# A nanobody against FlaF, one mutation at a time

The target is the flagellar protein FlaF from Aquisalinus.

Target sequence: MYNSGLAAKAYATSNRETASGKQIELKVFSSITARIAAADTDTVGGFAELAEAMHENVRLWNIIAVDVVDSDNQLSQDLRGMLLQLADFTSRHTMKVLRGEASRDVLVDINKAMIGGLSGIVPDAEEAA

Starting nanobody: EVQLVESGGGLVQAGGFLRLSCELRGSTIGNYPLAWFRQAPGKEREFVAGMSSVELYGEFVKGRFTISRDNAKSTVYLQMSSLKPEDTAIYFCARGRTGSLADLLTQNFYWGRGTQVTVSS

The two are predicted to dock like this:
Amino acid sequence: MYNSGLAAKAYATSNRETASGKQIELKVFSSITARIAAADTDTVGGFAELAEAMHENVRLWNIIAVDVVDSDNQLSQDLRGMLLQLADFTSRHTMKVLRGEASRDVLVDINKAMIGGLSGIVPDAEEAA
Amino acid sequence: EVQLVESGGGLVQAGGFLRLSCELRGSTIGNYPLAWFRQAPGKEREFVAGMSSVELYGEFVKGRFTISRDNAKSTVYLQMSSLKPEDTAIYFCARGRTGSLADLLTQNFYWGRGTQVTVSS
């Protein structure tokens, strides 16, 4: 594949001049993911927290979707396609979770995969060069 | 050592059907992400289909192909229908190395050797 491990590195590299931006994205993903996972739906306050966290998650994924359709985006066509599909799935699945028709767990899995991709750059690699 | 063995490729007329199979040896399918890629002559390898907690498809698939799995046989399948000449390629099976959906995004795979699919007009 022309973008084997390079697709993930290309995504991280395209955010290289915004190293603080990558740290912010990772923090935002981690915070939202933890809120979705931890919300206690046995309480009214917990359900409200889950709903708020999932709506924020949809907004985050909408930002990603807009970014990947940008003609200046350097991500591979395959990765852009996957991210767009995940954004669409996230929006549709959130509605199912709010209606009590599906589990939040897959949303957590999707976000953890993004967190892994953002943090998968080896710090001891020569990225300072 | 994980080995992936593809089969089911061949020559087929446009509009036809094929089912590709990929047997995993040396490991179970478990919850590992599974994928199919293809590479046509003179082109870059491209994503066809993947499955983990979600199913993902290449943009060109448009509902014509379906990825599936049989855990008891340690086998992943690609059911292809409405085949077109532009689907002619070597098709590669892949299994994620870590078990995370991230394997699909980063292409962190064990790879098969590929099986040829040729679609004549």

Every structure and every binding outcome in this talk is the output of a structure prediction model; nothing here has been measured.

## Step 1: T106F

We begin in CDR3, the nanobody's third binding loop, by swapping a threonine for phenylalanine. T106F is expected to enhance affinity, so it becomes the running best. T106 makes only faint contact with the target's S4, G5 and A8. F106 packs against A7, A8, L79 and G117. A likely reason is that a large aromatic side chain covers more of this mostly nonpolar surface than a small polar one can. Nearby, the binder's T98 gains P123, while its L105 gains L86 and gives up A113.

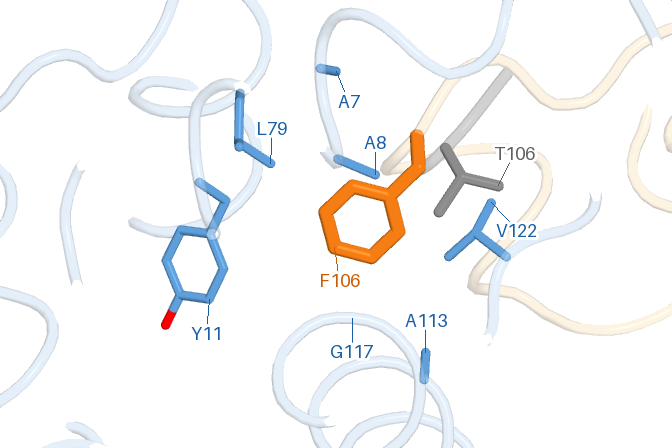
T106F in close-up, with the old side chain in gray, the new one in orange and target residues, including A7, A8, L79 and G117, in blue. In every panel, a dashed line is a polar contact in that particular model; the discussion ignores those that don't recur across predictions.

## Step 2: A102L

Staying in CDR3, we enlarge a small residue, alanine 102, to leucine. Predicted binding is much weaker, and the running best stays as it was. A102 sits against the target's A113. L102 loses that contact and packs on P123 instead. Both side chains are nonpolar, so the likelier problem is size: the extra bulk appears not to fit where alanine does.

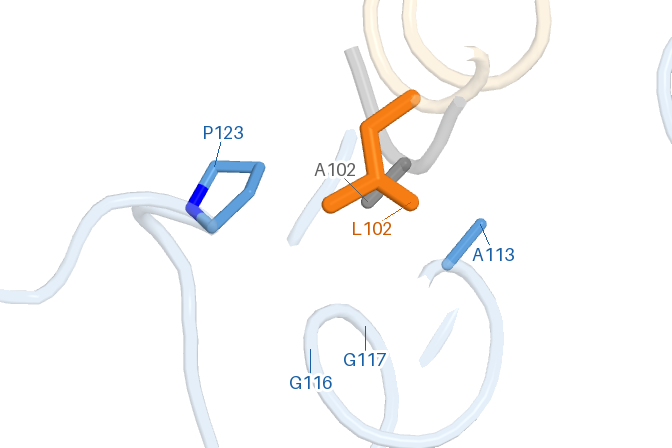
A102L in close-up, with target residues A113, G116, G117 and P123.

## Step 3: Q107T

One position past F106, glutamine gives way to threonine. Q107T is expected to reduce affinity and is not kept. Q107 has only light contact with the target's Y2, S4 and D78, and T107 has no lasting contact at all. Threonine is shorter, which may be why it fails to reach them. Even slight contacts at the rim, it seems, can be worth something.

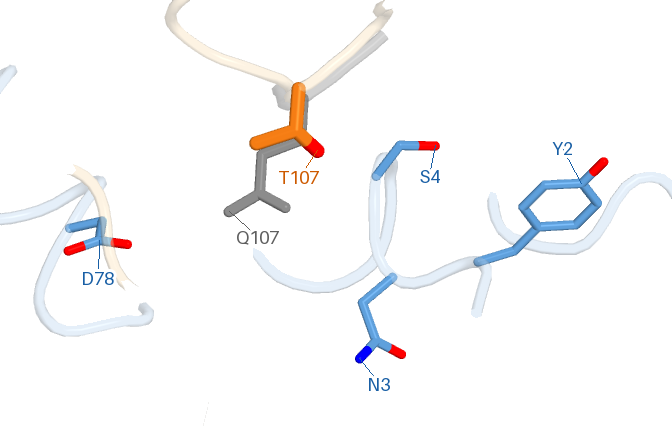
Q107T in close-up, with target residues Y2, N3, S4 and D78.

## Step 4: V54Y

Now we move to CDR2, the second loop, where valine 54 becomes tyrosine. The mutation is expected to reduce affinity sharply, and we set it aside. In the running best, V54 packs against F89 and I110 of the target, a greasy pair that suits a compact nonpolar side chain. With Y54 the model cannot settle on a placement it trusts, so there are no new contacts to read. Tyrosine's size, its hydroxyl group or both could be at fault.

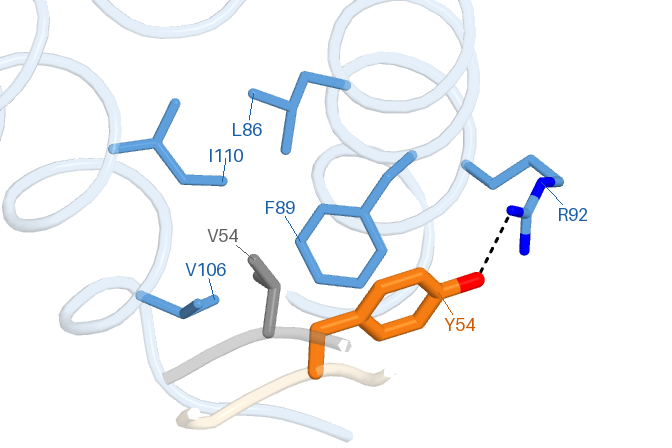
V54Y in close-up, with target residues L86, F89, R92, V106 and I110.

## Step 5: E59M

Also in CDR2, a charged glutamate becomes methionine. Predicted binding is stronger, and E59M joins T106F in the running best. E59 has no lasting contact with the target, whereas M59 packs on G81. Plausibly, an uncharged, flexible side chain is better suited to lying against this glycine than a charged one. Some caution is needed, because the whole binding pose shifts and T98 loses the P123 contact it gained in step 1.

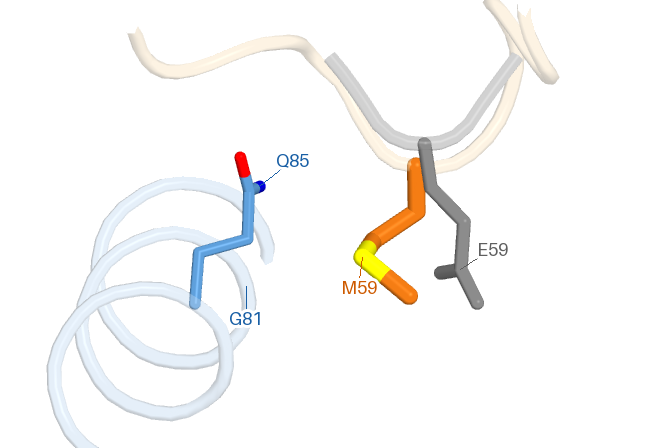
E59M in close-up, with target residues G81 and Q85.

## Step 6: L105A

Back in CDR3, leucine 105 is cut down to alanine. Predicted binding is far weaker, so the running best is unchanged. L105 packs against three target residues, L79, M82 and L86. With A105 the model again finds no placement it is sure of. The inference is simple: alanine is nonpolar too, but probably too small to fill the space leucine occupies.

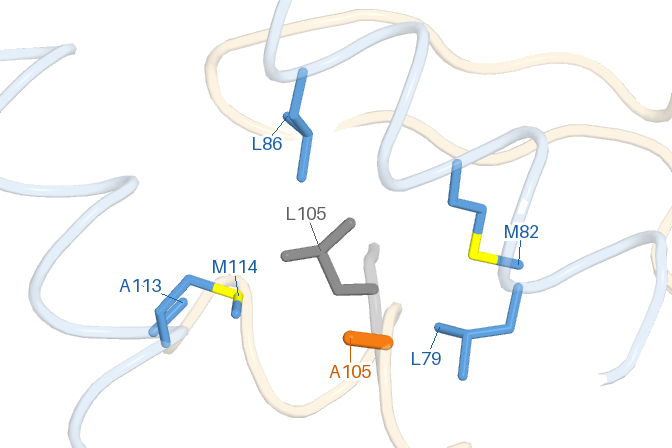
L105A in close-up, with target residues L79, M82, L86, A113 and M114.

## Step 7: L104M

The neighbouring leucine, 104, becomes methionine. This time there is no clear change in predicted affinity, and the running best carries on without it. Both L104 and M104 only graze the target's M82, so exchanging one nonpolar side chain for another of similar size alters little here. Elsewhere the binder's S53 now packs on V106, with no evident benefit.

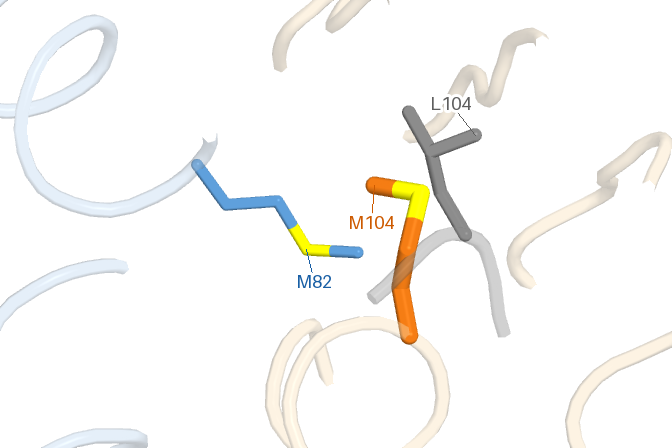
L104M in close-up, with target residue M82.

## Step 8: L101M

Near the start of the CDR3 contact region, leucine 101 is replaced by methionine. Affinity is expected to hold about level, and the mutation is not carried forward. L101 packs on the target's I110 and A113; M101 keeps both and adds L86. The pose shifts as well, with S53 hydrogen-bonding to D109 and F106 packing on A8. On paper that is a richer interface, yet predicted binding doesn't follow, a reminder that counting contacts is not the same as estimating affinity.

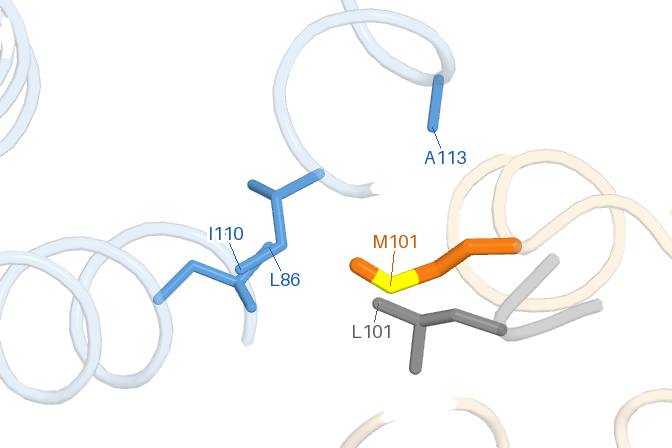
L101M in close-up, with target residues L86, I110 and A113.

## Step 9: S53K

In CDR2, a small serine becomes a long, positively charged lysine. S53K is expected to reduce affinity, and the running best stays put. S53 just touches V106 and D109 on the target. K53 packs on V106 and forms a salt bridge with D109, as opposite charges should. But the pose shifts, and M59 loses its packing on G81. Perhaps the new charge pair does not repay what is given up elsewhere.

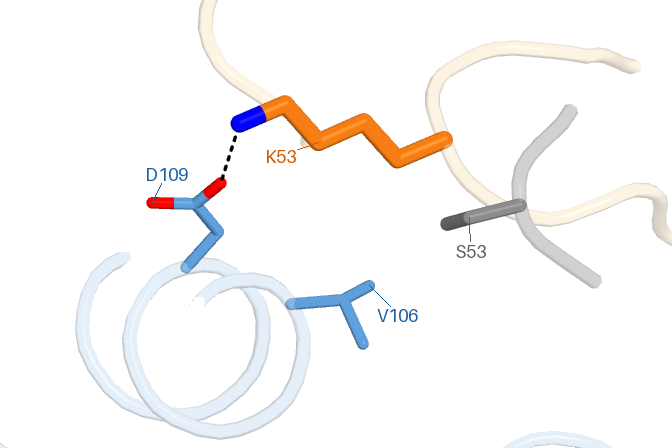
S53K in close-up, with target residues V106 and D109.

## Step 10: E55D

Two positions along, glutamate becomes aspartate: the same charge on a shorter side chain. Predicted binding is weaker, and we leave the mutation behind. The contacts don't explain why. E55 and D55 each brush against the target's Q85, and in the shifted pose S53 gains a hydrogen bond to D109 while F106 packs on A7 and A8. If anything, that list would suggest a gain.

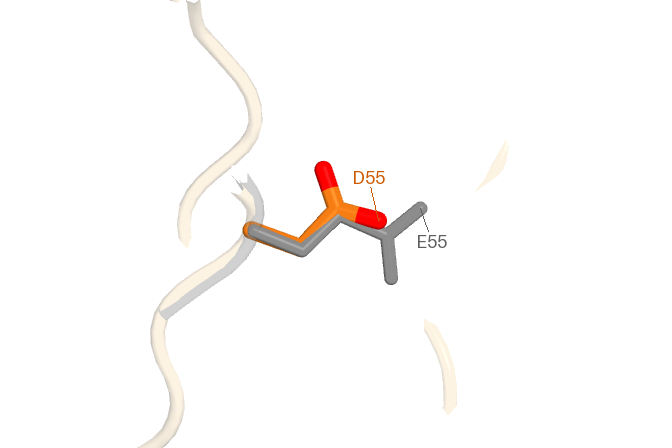
E55D in close-up, with the old binder laid onto the new pose and no target residue near enough to be drawn.

## Step 11: L101I

We return to position 101, this time with isoleucine. There is no clear change in predicted affinity, so L101 remains in the running best. I101 still packs on the target's I110 but no longer on A113, and the pose shifts. Isoleucine is as nonpolar as leucine and about the same size, which may be enough to keep binding level.

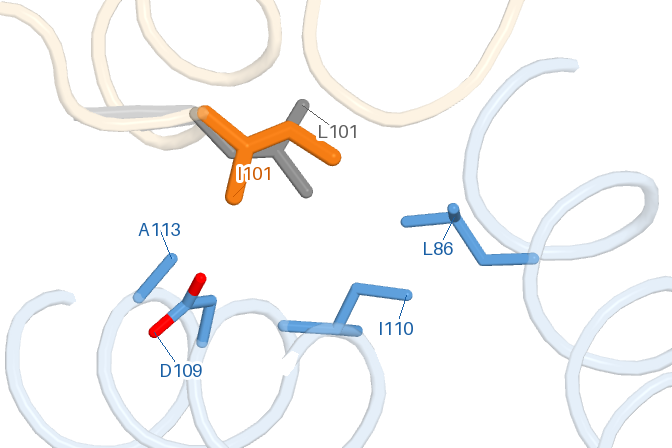
L101I in close-up, with the old binder laid onto the new pose and target residues L86, D109, I110 and A113.

## Step 12: L101W

The same position now receives tryptophan, the largest side chain of all. Predicted binding is much weaker, and W101 goes no further. It keeps I110 and A113 and even adds L86. Around it, though, L105 trades L86 for A113, and F106 loses L79. A fair inference is that the bulky ring system finds contacts of its own while disturbing its neighbours' packing.

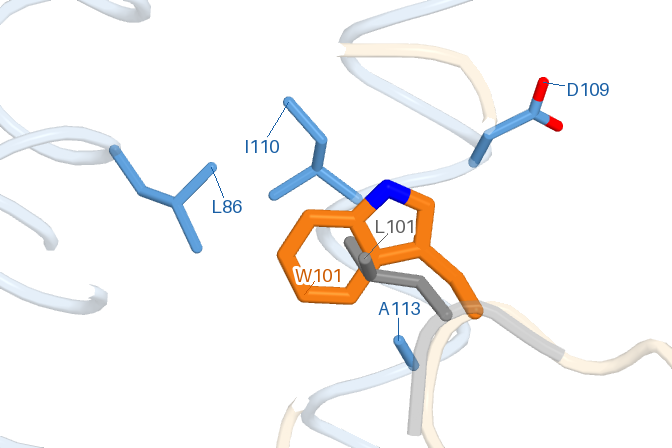
L101W in close-up, with the old binder laid onto the new pose and target residues L86, D109, I110 and A113.

## Step 13: L105M

Position 105, last seen as alanine, is now tried as methionine. Affinity is predicted to stay about the same, and leucine is retained. M105 packs on the same three target residues as L105: L79, M82 and L86. Set beside the alanine result, this suggests that a sizeable nonpolar side chain matters more here than its exact shape.

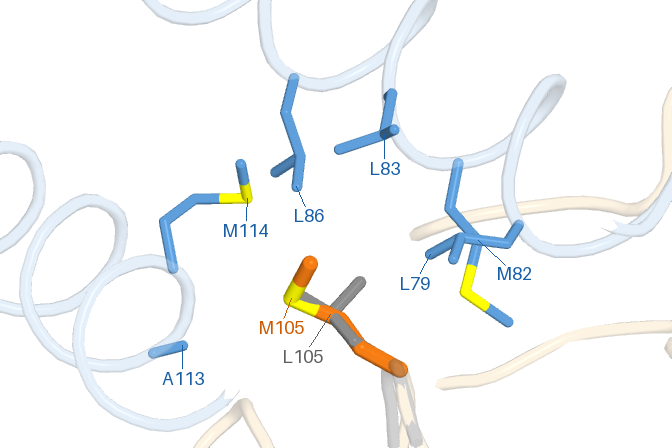
L105M in close-up, with target residues L79, M82, L83, L86, A113 and M114.

## Step 14: V54T

At position 54, valine is replaced by threonine, which is nearly the same size but carries a hydroxyl group. The mutation is expected to reduce affinity severely, and V54 stays. V54 packs on F89 and I110; for T54 the model offers no placement it trusts. Since size barely changes, polarity is the likelier culprit beside these two nonpolar target residues.

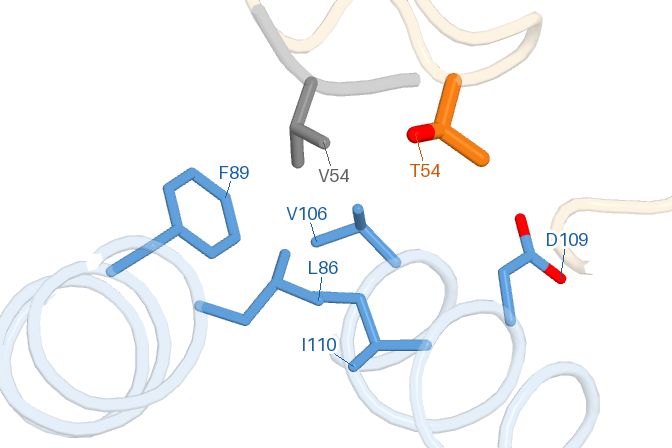
V54T in close-up, with the variant laid onto the earlier design's pose and target residues L86, F89, V106, D109 and I110.

## Step 15: F106W

The phenylalanine from step 1 is now exchanged for tryptophan. Predicted affinity shows no clear change, and F106 is kept. Both side chains pack on the target's L79 and G117, and W106 adds a hydrogen bond to the backbone of A113. That bond brings no visible gain, so a large aromatic side chain may already supply most of what this position offers.

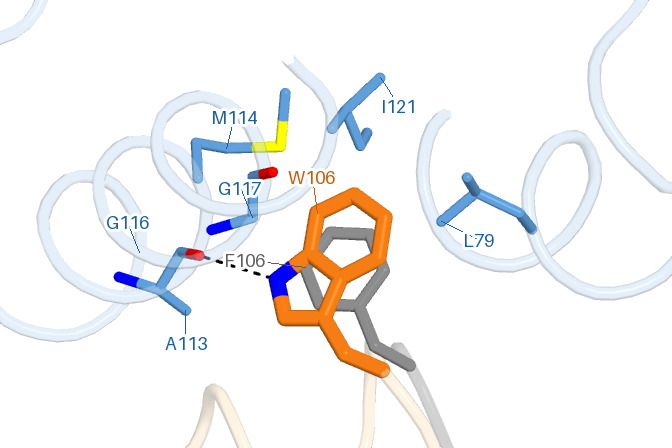
F106W in close-up, with target residues L79, A113, M114, G116, G117 and I121.

## Step 16: S53R

Position 53 takes a positive charge again, now as arginine. Predicted binding is weaker, and the running best keeps its serine. As with lysine, R53 packs on V106 and makes a salt bridge with D109, and again M59 loses G81. With two long, charged side chains giving the same pattern, the cost plausibly lies in placing such a group here.

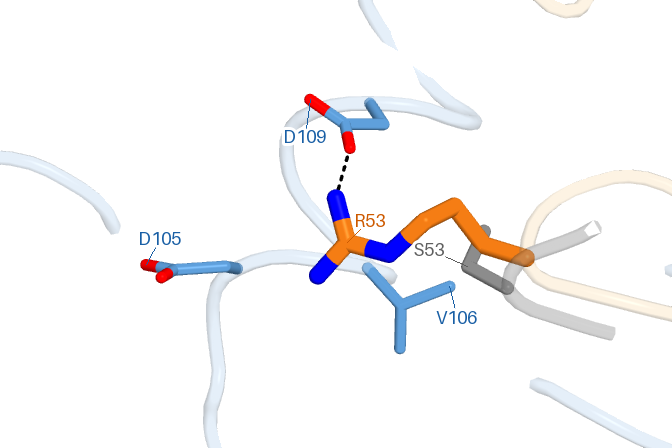
S53R in close-up, with target residues D105, V106 and D109.

## Step 17: S53A

Finally, serine 53 is trimmed to alanine. Affinity is expected to stay about level, and the mutation is not adopted. A53 still touches V106 lightly but no longer D109, and F106 loses its packing on L79. The serine's hydroxyl group, then, seems to contribute little.

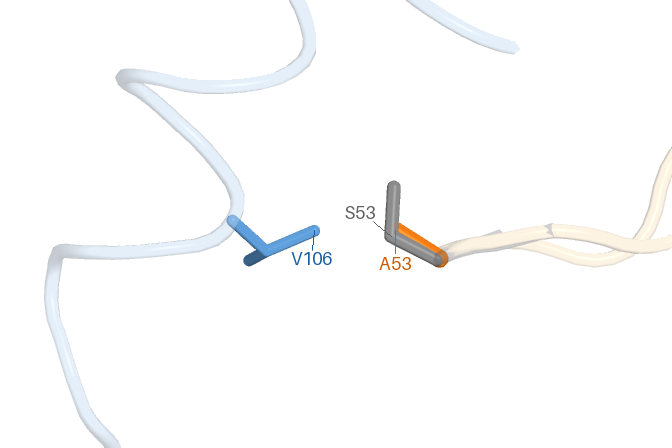
S53A in close-up, with the old binder laid onto the new pose and target residue V106.

## The final design

The overall best is the starting nanobody with two mutations, T106F and E59M. Its predicted binding is far stronger than that of the start, and the model is confident in its interface.

Final nanobody: EVQLVESGGGLVQAGGFLRLSCELRGSTIGNYPLAWFRQAPGKEREFVAGMSSVELYGMFVKGRFTISRDNAKSTVYLQMSSLKPEDTAIYFCARGRTGSLADLLFQNFYWGRGTQVTVSS

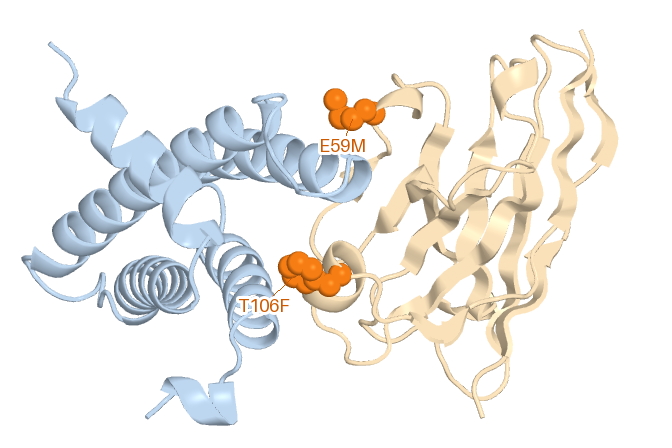
The whole final complex, with the target in pale blue, the binder in pale orange and the side chains that differ from the start as orange spheres.

## What this target wants from a binder

The predictions favor a nonpolar interface against the target's helices. V54 should stay compact and nonpolar beside F89 and I110, as both tyrosine and threonine do badly there. Position 105 needs a leucine or methionine to fill the space by L79, M82 and L86; alanine is too little. Position 101 accepts leucine, methionine or isoleucine near I110, but not tryptophan. A102 is best left small against A113, judging by the one larger residue tried.

Position 106 favors a large aromatic side chain over L79 and G117. At 59, methionine on G81 is preferred to glutamate, though the shift in pose leaves the reason uncertain. Position 53 is better small than long and positively charged, even with D109 within reach. Q107 and E55 are also best kept, on the evidence of a single replacement each, and for E55 the reason remains unclear.

F47 and Y57 were never varied. In the final model their backbones hydrogen-bond to D78 and Q85, and F47 also packs on D78 and M82, so disturbing them would be a gamble.